# Side-chain substitutions in a minibinder against a PITH domain-containing protein

The target was a PITH domain-containing protein from Agaricomycetes.

Target sequence: MDDSDVSWTPARISPPKPSDQRDQKSVLEHLDLQQLTCLNEDEEHTFKSIVSNRAKNTSGGTYLLSDVDEQLLLNITFNQTVRIRSIAIQASSLAQAPRKIKLLINRPTIGFDDFSDGEFTQEFELTEDQVQEGKRVPLRYVRFQAVNALHIFVESNHGGEDQTRIDAIDVYGTAVIGTRDLSGLKKADDE

Starting minibinder sequence: MSEEAAVKFFSPYVEKFIKEVKEEEPNAKFEYEIQVLETEEFEDESLMALHLKVNTSSGNIYNLVGIIKEVDGKLSLESLRPYIQYEPQ

Predicted starting complex, target first:
Amino acid sequence: MDDSDVSWTPARISPPKPSDQRDQKSVLEHLDLQQLTCLNEDEEHTFKSIVSNRAKNTSGGTYLLSDVDEQLLLNITFNQTVRIRSIAIQASSLAQAPRKIKLLINRPTIGFDDFSDGEFTQEFELTEDQVQEGKRVPLRYVRFQAVNALHIFVESNHGGEDQTRIDAIDVYGTAVIGTRDLSGLKKADDE
Amino acid sequence: MSEEAAVKFFSPYVEKFIKEVKEEEPNAKFEYEIQVLETEEFEDESLMALHLKVNTSSGNIYNLVGIIKEVDGKLSLESLRPYIQYEPQ
Repeated sequence: MDDSDVSWTPARISPPKPSDQRDQKSVLEHLDLQQLTCLNEDEEHTFKSIVSNRAKNTSGGTYLLSDVDEQLLLNITFNQTVRIRSIAIQASSLAQAPRKIKLLINRPTIGFDDFSDGEFTQEFELTEDQVQEGKRVPLRYVRFQAVNALHIFVESNHGGEDQTRIDAIDVYGTAVIGTRDLSGLKKADDE
Repeated sequence: MSEEAAVKFFSPYVEKFIKEVKEEEPNAKFEYEIQVLETEEFEDESLMALHLKVNTSSGNIYNLVGIIKEVDGKLSLESLRPYIQYEPQ
């Protein structure tokens, strides 16, 4: 009498959605600022300071700067799953502007050593034009369909400078409706 | 790769997931839908992201994304992840 008979509608396959620009809104509004971290940031020029409004920085006096060398690891956590189509990274000093970028997603813990072994969600070099004008850089969208954490490793800068500077960063895509998951709610009941 | 091949490859993962949901909701009825979210072609490989949505008669909704890779005609699962969200405000 137990039925392996899950009562269900037969599987349906919907047509692929066209690839277009409609899914390119800033998802910074979904940042979890409490979990946002950046390794090797200067204490006076932090990553949080250029995204503190959950929007890209437009202040000329605020920027992120690396501390002991040119490398940065930006750890962006979202409070819901997002799909990411493109990113933009802007720096007012070309010599200090990021060049080589490596991306990973959805790592609960991460450090510089995770970028030494060569498996990345994507890697690319920012052109001078992209970083000076803050142009959108397309990502391999198929790989960024379910992102709760984005890890951006800045490996080098354009001028060979000892420090790397970022004046603004933005992440474009869309947020999605999450799956039923009650683990966080269990901790928050009766508060 | 074709949608039919990708969905056929994905079917065992769908069946496993539904069995797990049935263990939590043994009297529920289930409906599911698979949608192609995005495809990508490279010289020697292709990728397809499939979205599985499962509705239960108890009102629960489950969303998963599987990314399927094809190399030399062989399919593999690159990732399988749920969509996660705290209650929208």

All complexes were modelled, and the binding outcomes drawn from them are predictions rather than measurements.

1. The first design changed Tyr32 to Ile in the binder's first strand, and computed binding stayed about the same. The tyrosine had rested against target Trp8 and Ala11, whereas isoleucine reached only Trp8. Binder Ser11 also met Trp8, while binder Ile34 lost its backbone hydrogen bond to target Ser14. An aromatic ring seemed unnecessary at position 32, and the starting design remained the parent sequence.

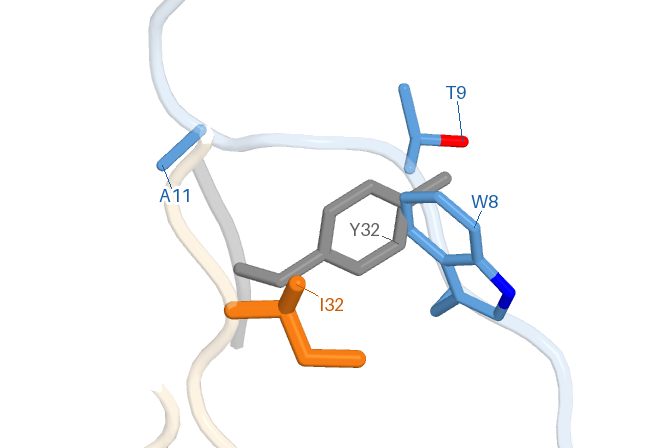
Tyr32 to Ile beside target Trp8, Thr9 and Ala11, with the old side chain in gray, the new one in orange and target residues in blue. Dashes in these pictures mark polar contacts in a single prediction; the text counts only contacts that most of the models share.

2. With Phe42 to Glu, at the far end of the same strand, computed binding went up. The phenylalanine had lain against target Arg140, which the glutamate only grazed. An acid plausibly suited this positively charged surface, although it formed no salt bridge in this model. New contacts elsewhere may also have helped: binder His51 and Asn60 hydrogen-bonded to target Arg83 and Thr179, respectively. This design became the parent sequence.

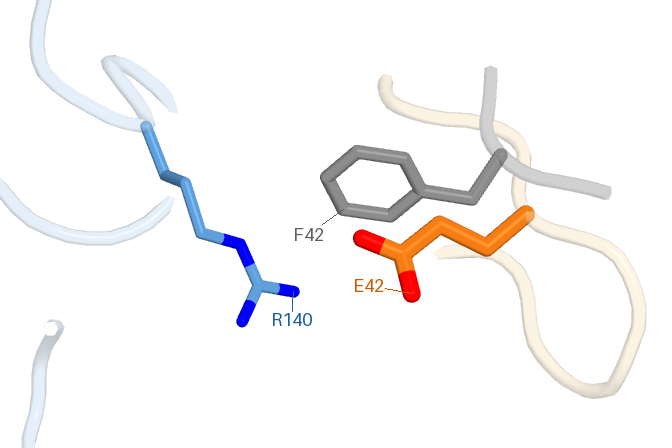
Phe42 to Glu beside target Arg140.

3. Gln35 to Leu and Val36 to Ile in the first strand, combined with Arg81 to Phe and Gln85 to Glu in the fourth, sent computed binding down sharply. Leu35 barely maintained the contact with target Ser14, although Ile36 kept its backbone hydrogen bond to that residue. Phe81 left the polar target Asn106 for Asn148, and Glu85 made only glancing contacts, as the glutamine had. The binder shifted, bringing its Lys69 near the like charge of target Arg143. No single substitution could be blamed, and none was kept.

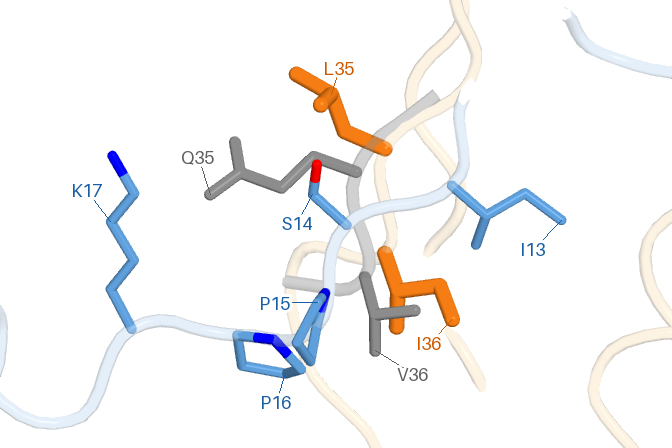
Val36 to Ile and Gln35 to Leu along target residues Ile13 to Lys17.

4. Shortening Ile34 to Val left computed binding essentially unchanged. This first-strand residue had paired through its backbone with target Arg12 and Ser14, and valine retained the bond to Ser14. Both side chains are nonpolar, β-branched and well suited to strands, which probably explained the tolerance. The parent sequence kept isoleucine.

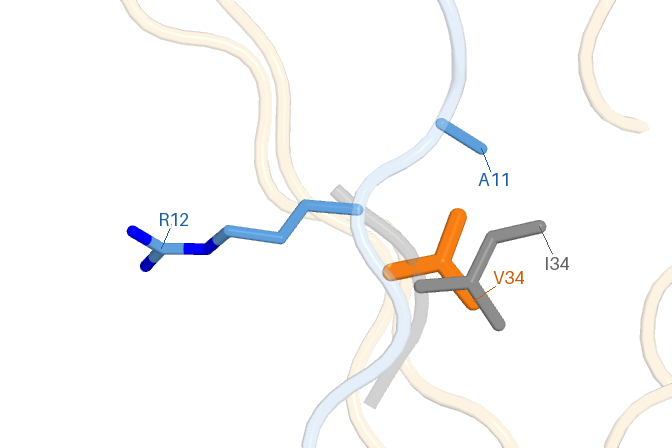
Ile34 to Val near target Ala11 and Arg12.

5. The next design combined Glu3 to Asp, Tyr62 to His, Asn63 to Arg and Ile84 to Tyr, and computed binding went down. In the binder's third strand, His62 lost the tyrosine's contacts with target Arg180 and Leu182, while Arg63 kept a hydrogen bond to the backbone of target Ile177 but left Val176. In the fourth strand, Tyr84 no longer made the backbone hydrogen bonds to target Thr81. Asp3, in the helix, gave up only a faint contact with target Ile13. The losses along the strands offered the likeliest explanation, and the set was discarded.

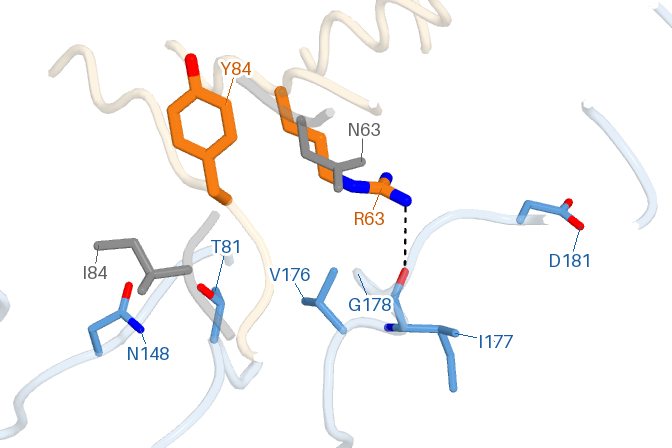
Ile84 to Tyr and Asn63 to Arg near target Thr81, Asn148, Val176 and Ile177.

6. Computed binding also went down when Glu24 to Arg, Glu25 to Asp, Leu47 to Ala and Ile61 to Val were made together. Both glutamates, at the end of the binder's helix, had formed salt bridges with target Arg180. Reversing the charge of one and shortening the other removed these, and Arg24 turned toward target Ser183 and Leu185. Val61 lost the isoleucine's contacts with target Gly178 to Arg180, whereas Ala47 still touched target Val142 and Arg143. The pose moved, the separate effects could not be resolved, and the parent sequence was retained.

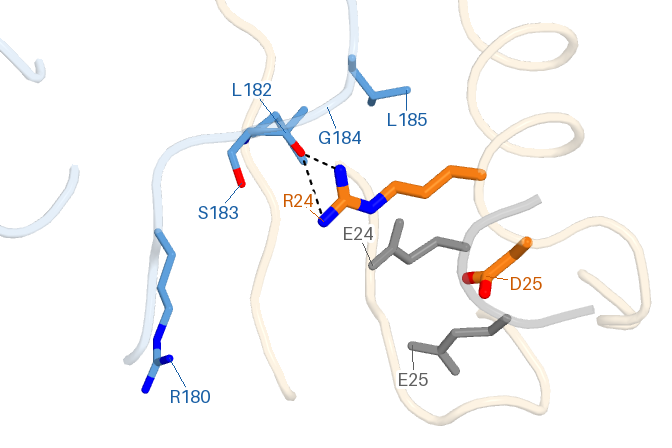
Glu24 to Arg and Glu25 to Asp near target Arg180, Leu182, Ser183 and Leu185.

7. On its own, Val36 to Asp made computed binding go down. The aspartate kept both the backbone hydrogen bond to target Ser14 and the contact with target Pro16, so the local contacts did not explain the result. A carboxylate may have been costly to shield from water beside a proline ring, and aspartate is also a poor strand former. The binder shifted and its Glu24 parted from target Arg180. Valine stayed.

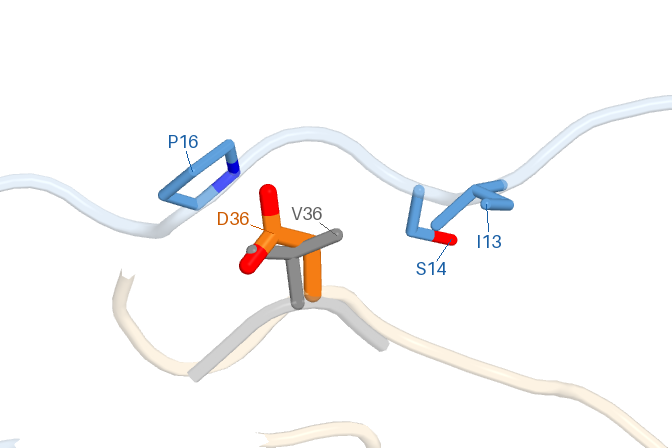
Val36 to Asp beside target Ile13, Ser14 and Pro16.

8. Glu20 to Ile, in the binder's helix, made no appreciable difference to computed binding. The glutamate had brushed target Leu182 and Leu185, and isoleucine settled against Leu185 in a natural nonpolar pairing. However, the pose changed, and binder Val21 and Glu24 lost their contacts with target Leu182. Gains and losses may have cancelled, and the substitution was not carried forward.

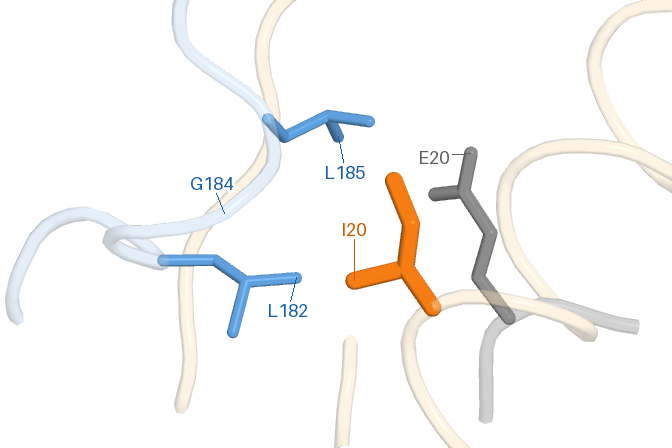
Glu20 to Ile near target Leu182, Gly184 and Leu185.

9. Computed binding was likewise unmoved by Phe30 to Val in the first strand. Neither side chain made lasting contact with the target. The hydrogen bond from binder His51 to target Arg83 disappeared without evident cost, suggesting that it was not essential. The parent sequence was unchanged.

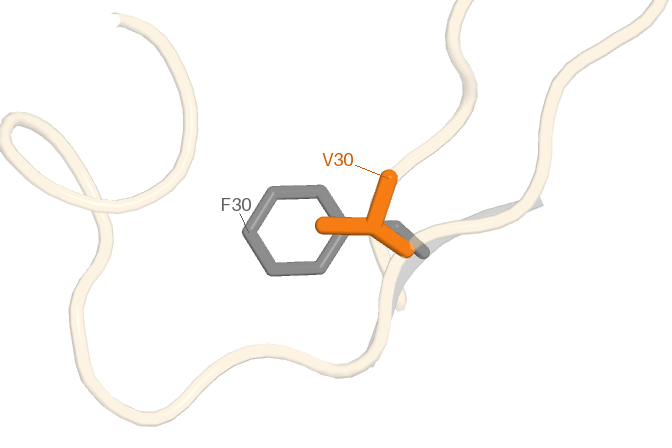
Phe30 to Val, with the old binder laid onto the new pose and no target residue close enough to be drawn.

10. When Arg81 to Asn was introduced in the fourth strand, computed binding went up. The long arginine had leaned on target Asn106 and Ala146, whereas the compact amide hydrogen-bonded to Asn106. A neutral polar group probably fitted this site better. The binder also repositioned, and its Gln85 gained a hydrogen bond to the backbone of target Ile177. The helix lost contacts with target Leu182 and Leu185, which therefore appeared dispensable. This design, carrying Glu42 and Asn81, became the parent sequence.

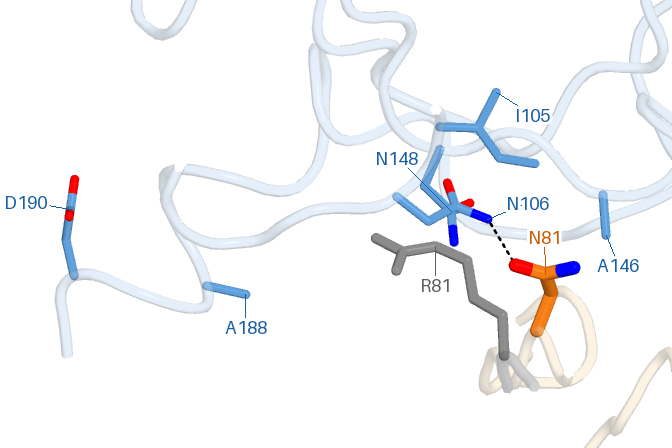
Arg81 to Asn near target Asn106, Ala146 and Asn148.

11. Ile34 to Glu brought computed binding down. The isoleucine had touched target Ala11 and paired with the backbone of target Arg12 and Ser14. Glutamate did neither, meeting only target Trp8 in a shifted pose, and binder Tyr32 lost its hydrogen bond to the backbone of target Thr9. Since valine had been tolerated, a nonpolar, strand-favoring residue seemed necessary to hold this pairing. Isoleucine was kept.

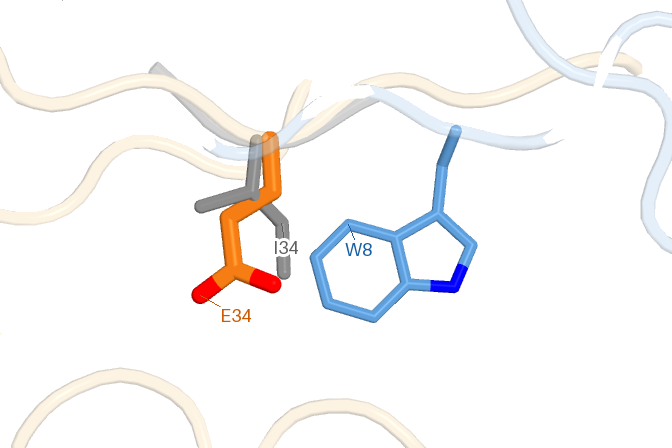
Ile34 to Glu near target Trp8, with the old binder laid onto the new pose.

12. For the design combining Glu3 to Asp, Val14 to Arg, Glu38 to Ser and Leu47 to Val, computed binding went down. In the helix, Asp3 touched target Ile13, and position 14 stayed clear of the target. The smaller strand residues each reached less of the target's short helix: Ser38 lost Tyr141 and Val47 lost Arg143, though both still met Val142. Thinner coverage of this patch was a plausible cause, but the pose also shifted and no substitution was isolated. None was retained.

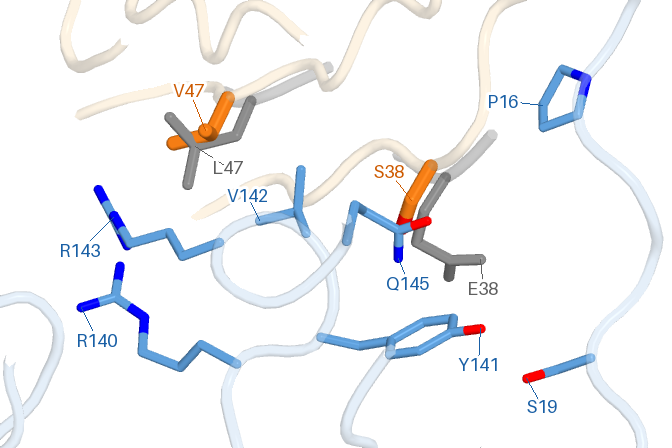
Glu38 to Ser and Leu47 to Val beside target Arg140 to Arg143 and Gln145.

13. Ser11 to Thr, Glu38 to Leu, Glu40 to Met and Gln85 to Glu together drove computed binding far down. The model could not place this binder reliably, so only the former contacts could be read. Ser11 had made no stable contact, but Glu38 had covered target Tyr141, Val142 and Gln145, Glu40 had formed a salt bridge with target Arg140, and Gln85 had hydrogen-bonded to the backbone of target Ile177. Removing acids beside a basic patch may have been costly. Glu85 had also appeared in the third design, though never alone. The parent sequence stood.

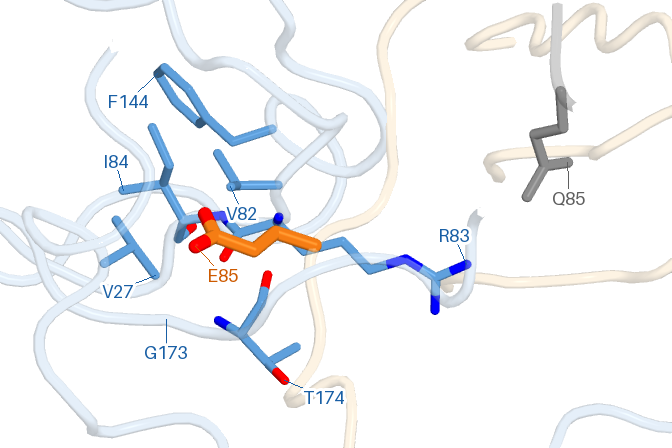
Gln85 to Glu, with the variant laid onto the earlier design's pose and target Val82, Arg83, Ile84 and Phe144 among the residues drawn.

14. After Tyr86 to Glu, in the loop following the fourth strand, computed binding held level. A backbone hydrogen bond to target Thr179 was replaced by one to Gly178, and the glutamate formed a salt bridge with target Arg180. An exposed ion pair on a probably mobile tail may have been worth little. The substitution was not adopted.

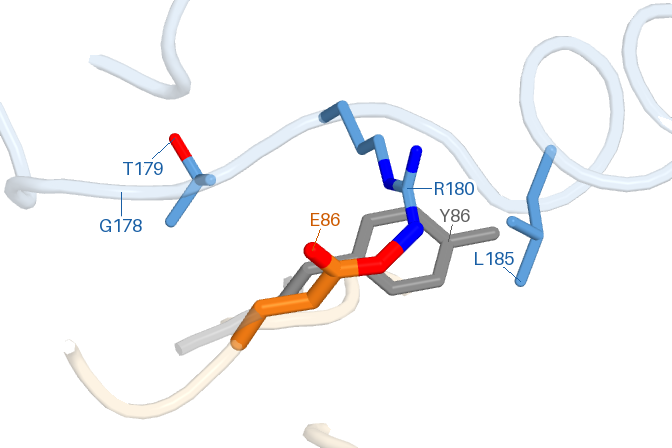
Tyr86 to Glu beside target Gly178, Thr179 and Arg180.

15. The single substitution Leu37 to Lys, in the first strand, sent computed binding steeply down. Leucine had nestled against target Arg83 and Gln145. Lysine lost this packing and placed a positive charge next to Arg83, and the binder moved. Charge repulsion and the lost nonpolar contact probably both contributed. Leucine was retained.

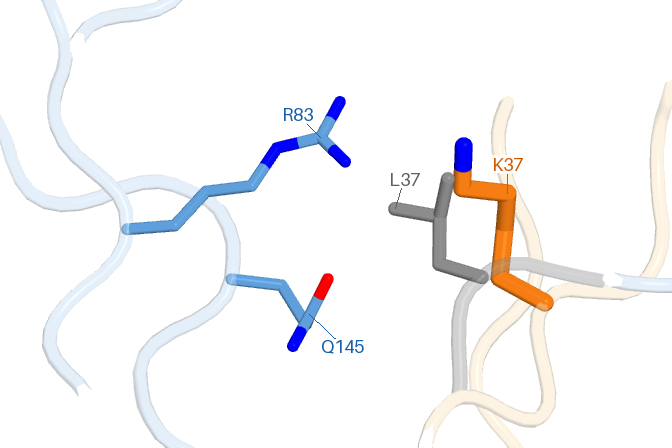
Leu37 to Lys beside target Arg83 and Gln145.

16. With Tyr32 to Glu, Gln35 to Glu, Glu40 to Asp and Tyr83 to Phe, computed binding went up. Glu32 stayed against target Trp8 and hydrogen-bonded to it, replacing the tyrosine's bond to the backbone of target Thr9. Glu35 still touched target Ser14, and Asp40 preserved the salt bridge with target Arg140. Phe83 covered target Thr81, Ala146 and Val176 as tyrosine had, so the hydroxyl appeared unnecessary. The pose adjusted, bringing binder Ile34 against target Ile13. Extra negative charge may have suited the arginine-rich surface, but no substitution could be credited individually. All four were kept.

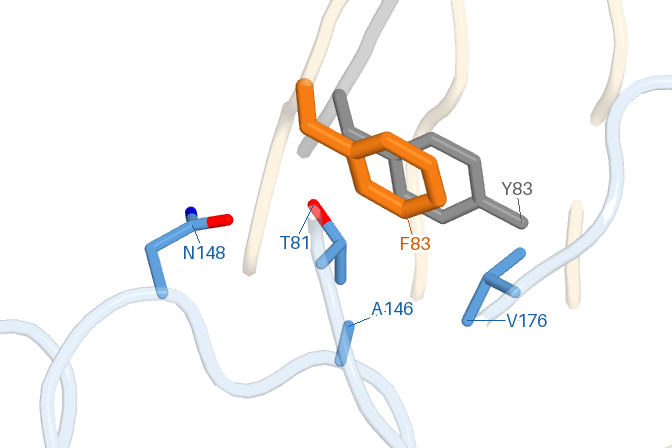
Tyr83 to Phe beside target Thr81, Ala146, Asn148 and Val176.

This last design was the best overall, with a confidently modelled interface and computed binding far above that of the start. It carried Tyr32 to Glu, Gln35 to Glu, Glu40 to Asp, Phe42 to Glu, Arg81 to Asn and Tyr83 to Phe.

Final minibinder sequence: MSEEAAVKFFSPYVEKFIKEVKEEEPNAKFEEEIEVLETDEEEDESLMALHLKVNTSSGNIYNLVGIIKEVDGKLSLESLNPFIQYEPQ

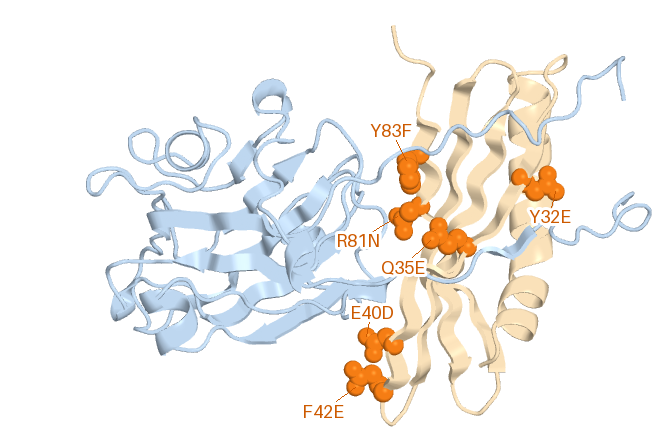
The final complex, with the target in pale blue, the binder in pale orange and side chains differing from the start as orange spheres.

Taken together, the predictions favored a binder whose first strand paired with target Arg12 and Ser14, using nonpolar, β-branched residues at positions 34 and 36, while its helix and residue 32 surrounded target Trp8. They favored leucine at 37, against target Arg83 and Gln145. Around target Arg140 to Arg143, the preferred design placed acids at binder positions 38, 40, 42, 45 and 78, with Leu47 and Ile67 supplying nonpolar contact, although only position 42 was tested alone. On the fourth strand, the models favored a small amide at 81 for target Asn106, and retained an aromatic ring at 83 over target Ala146 and Val176 and a glutamine at 85. They disfavored acids at 34 or 36 and, most strongly among single substitutions, a positive charge at 37. Added contacts with target Arg180 or Leu185 brought no predicted benefit.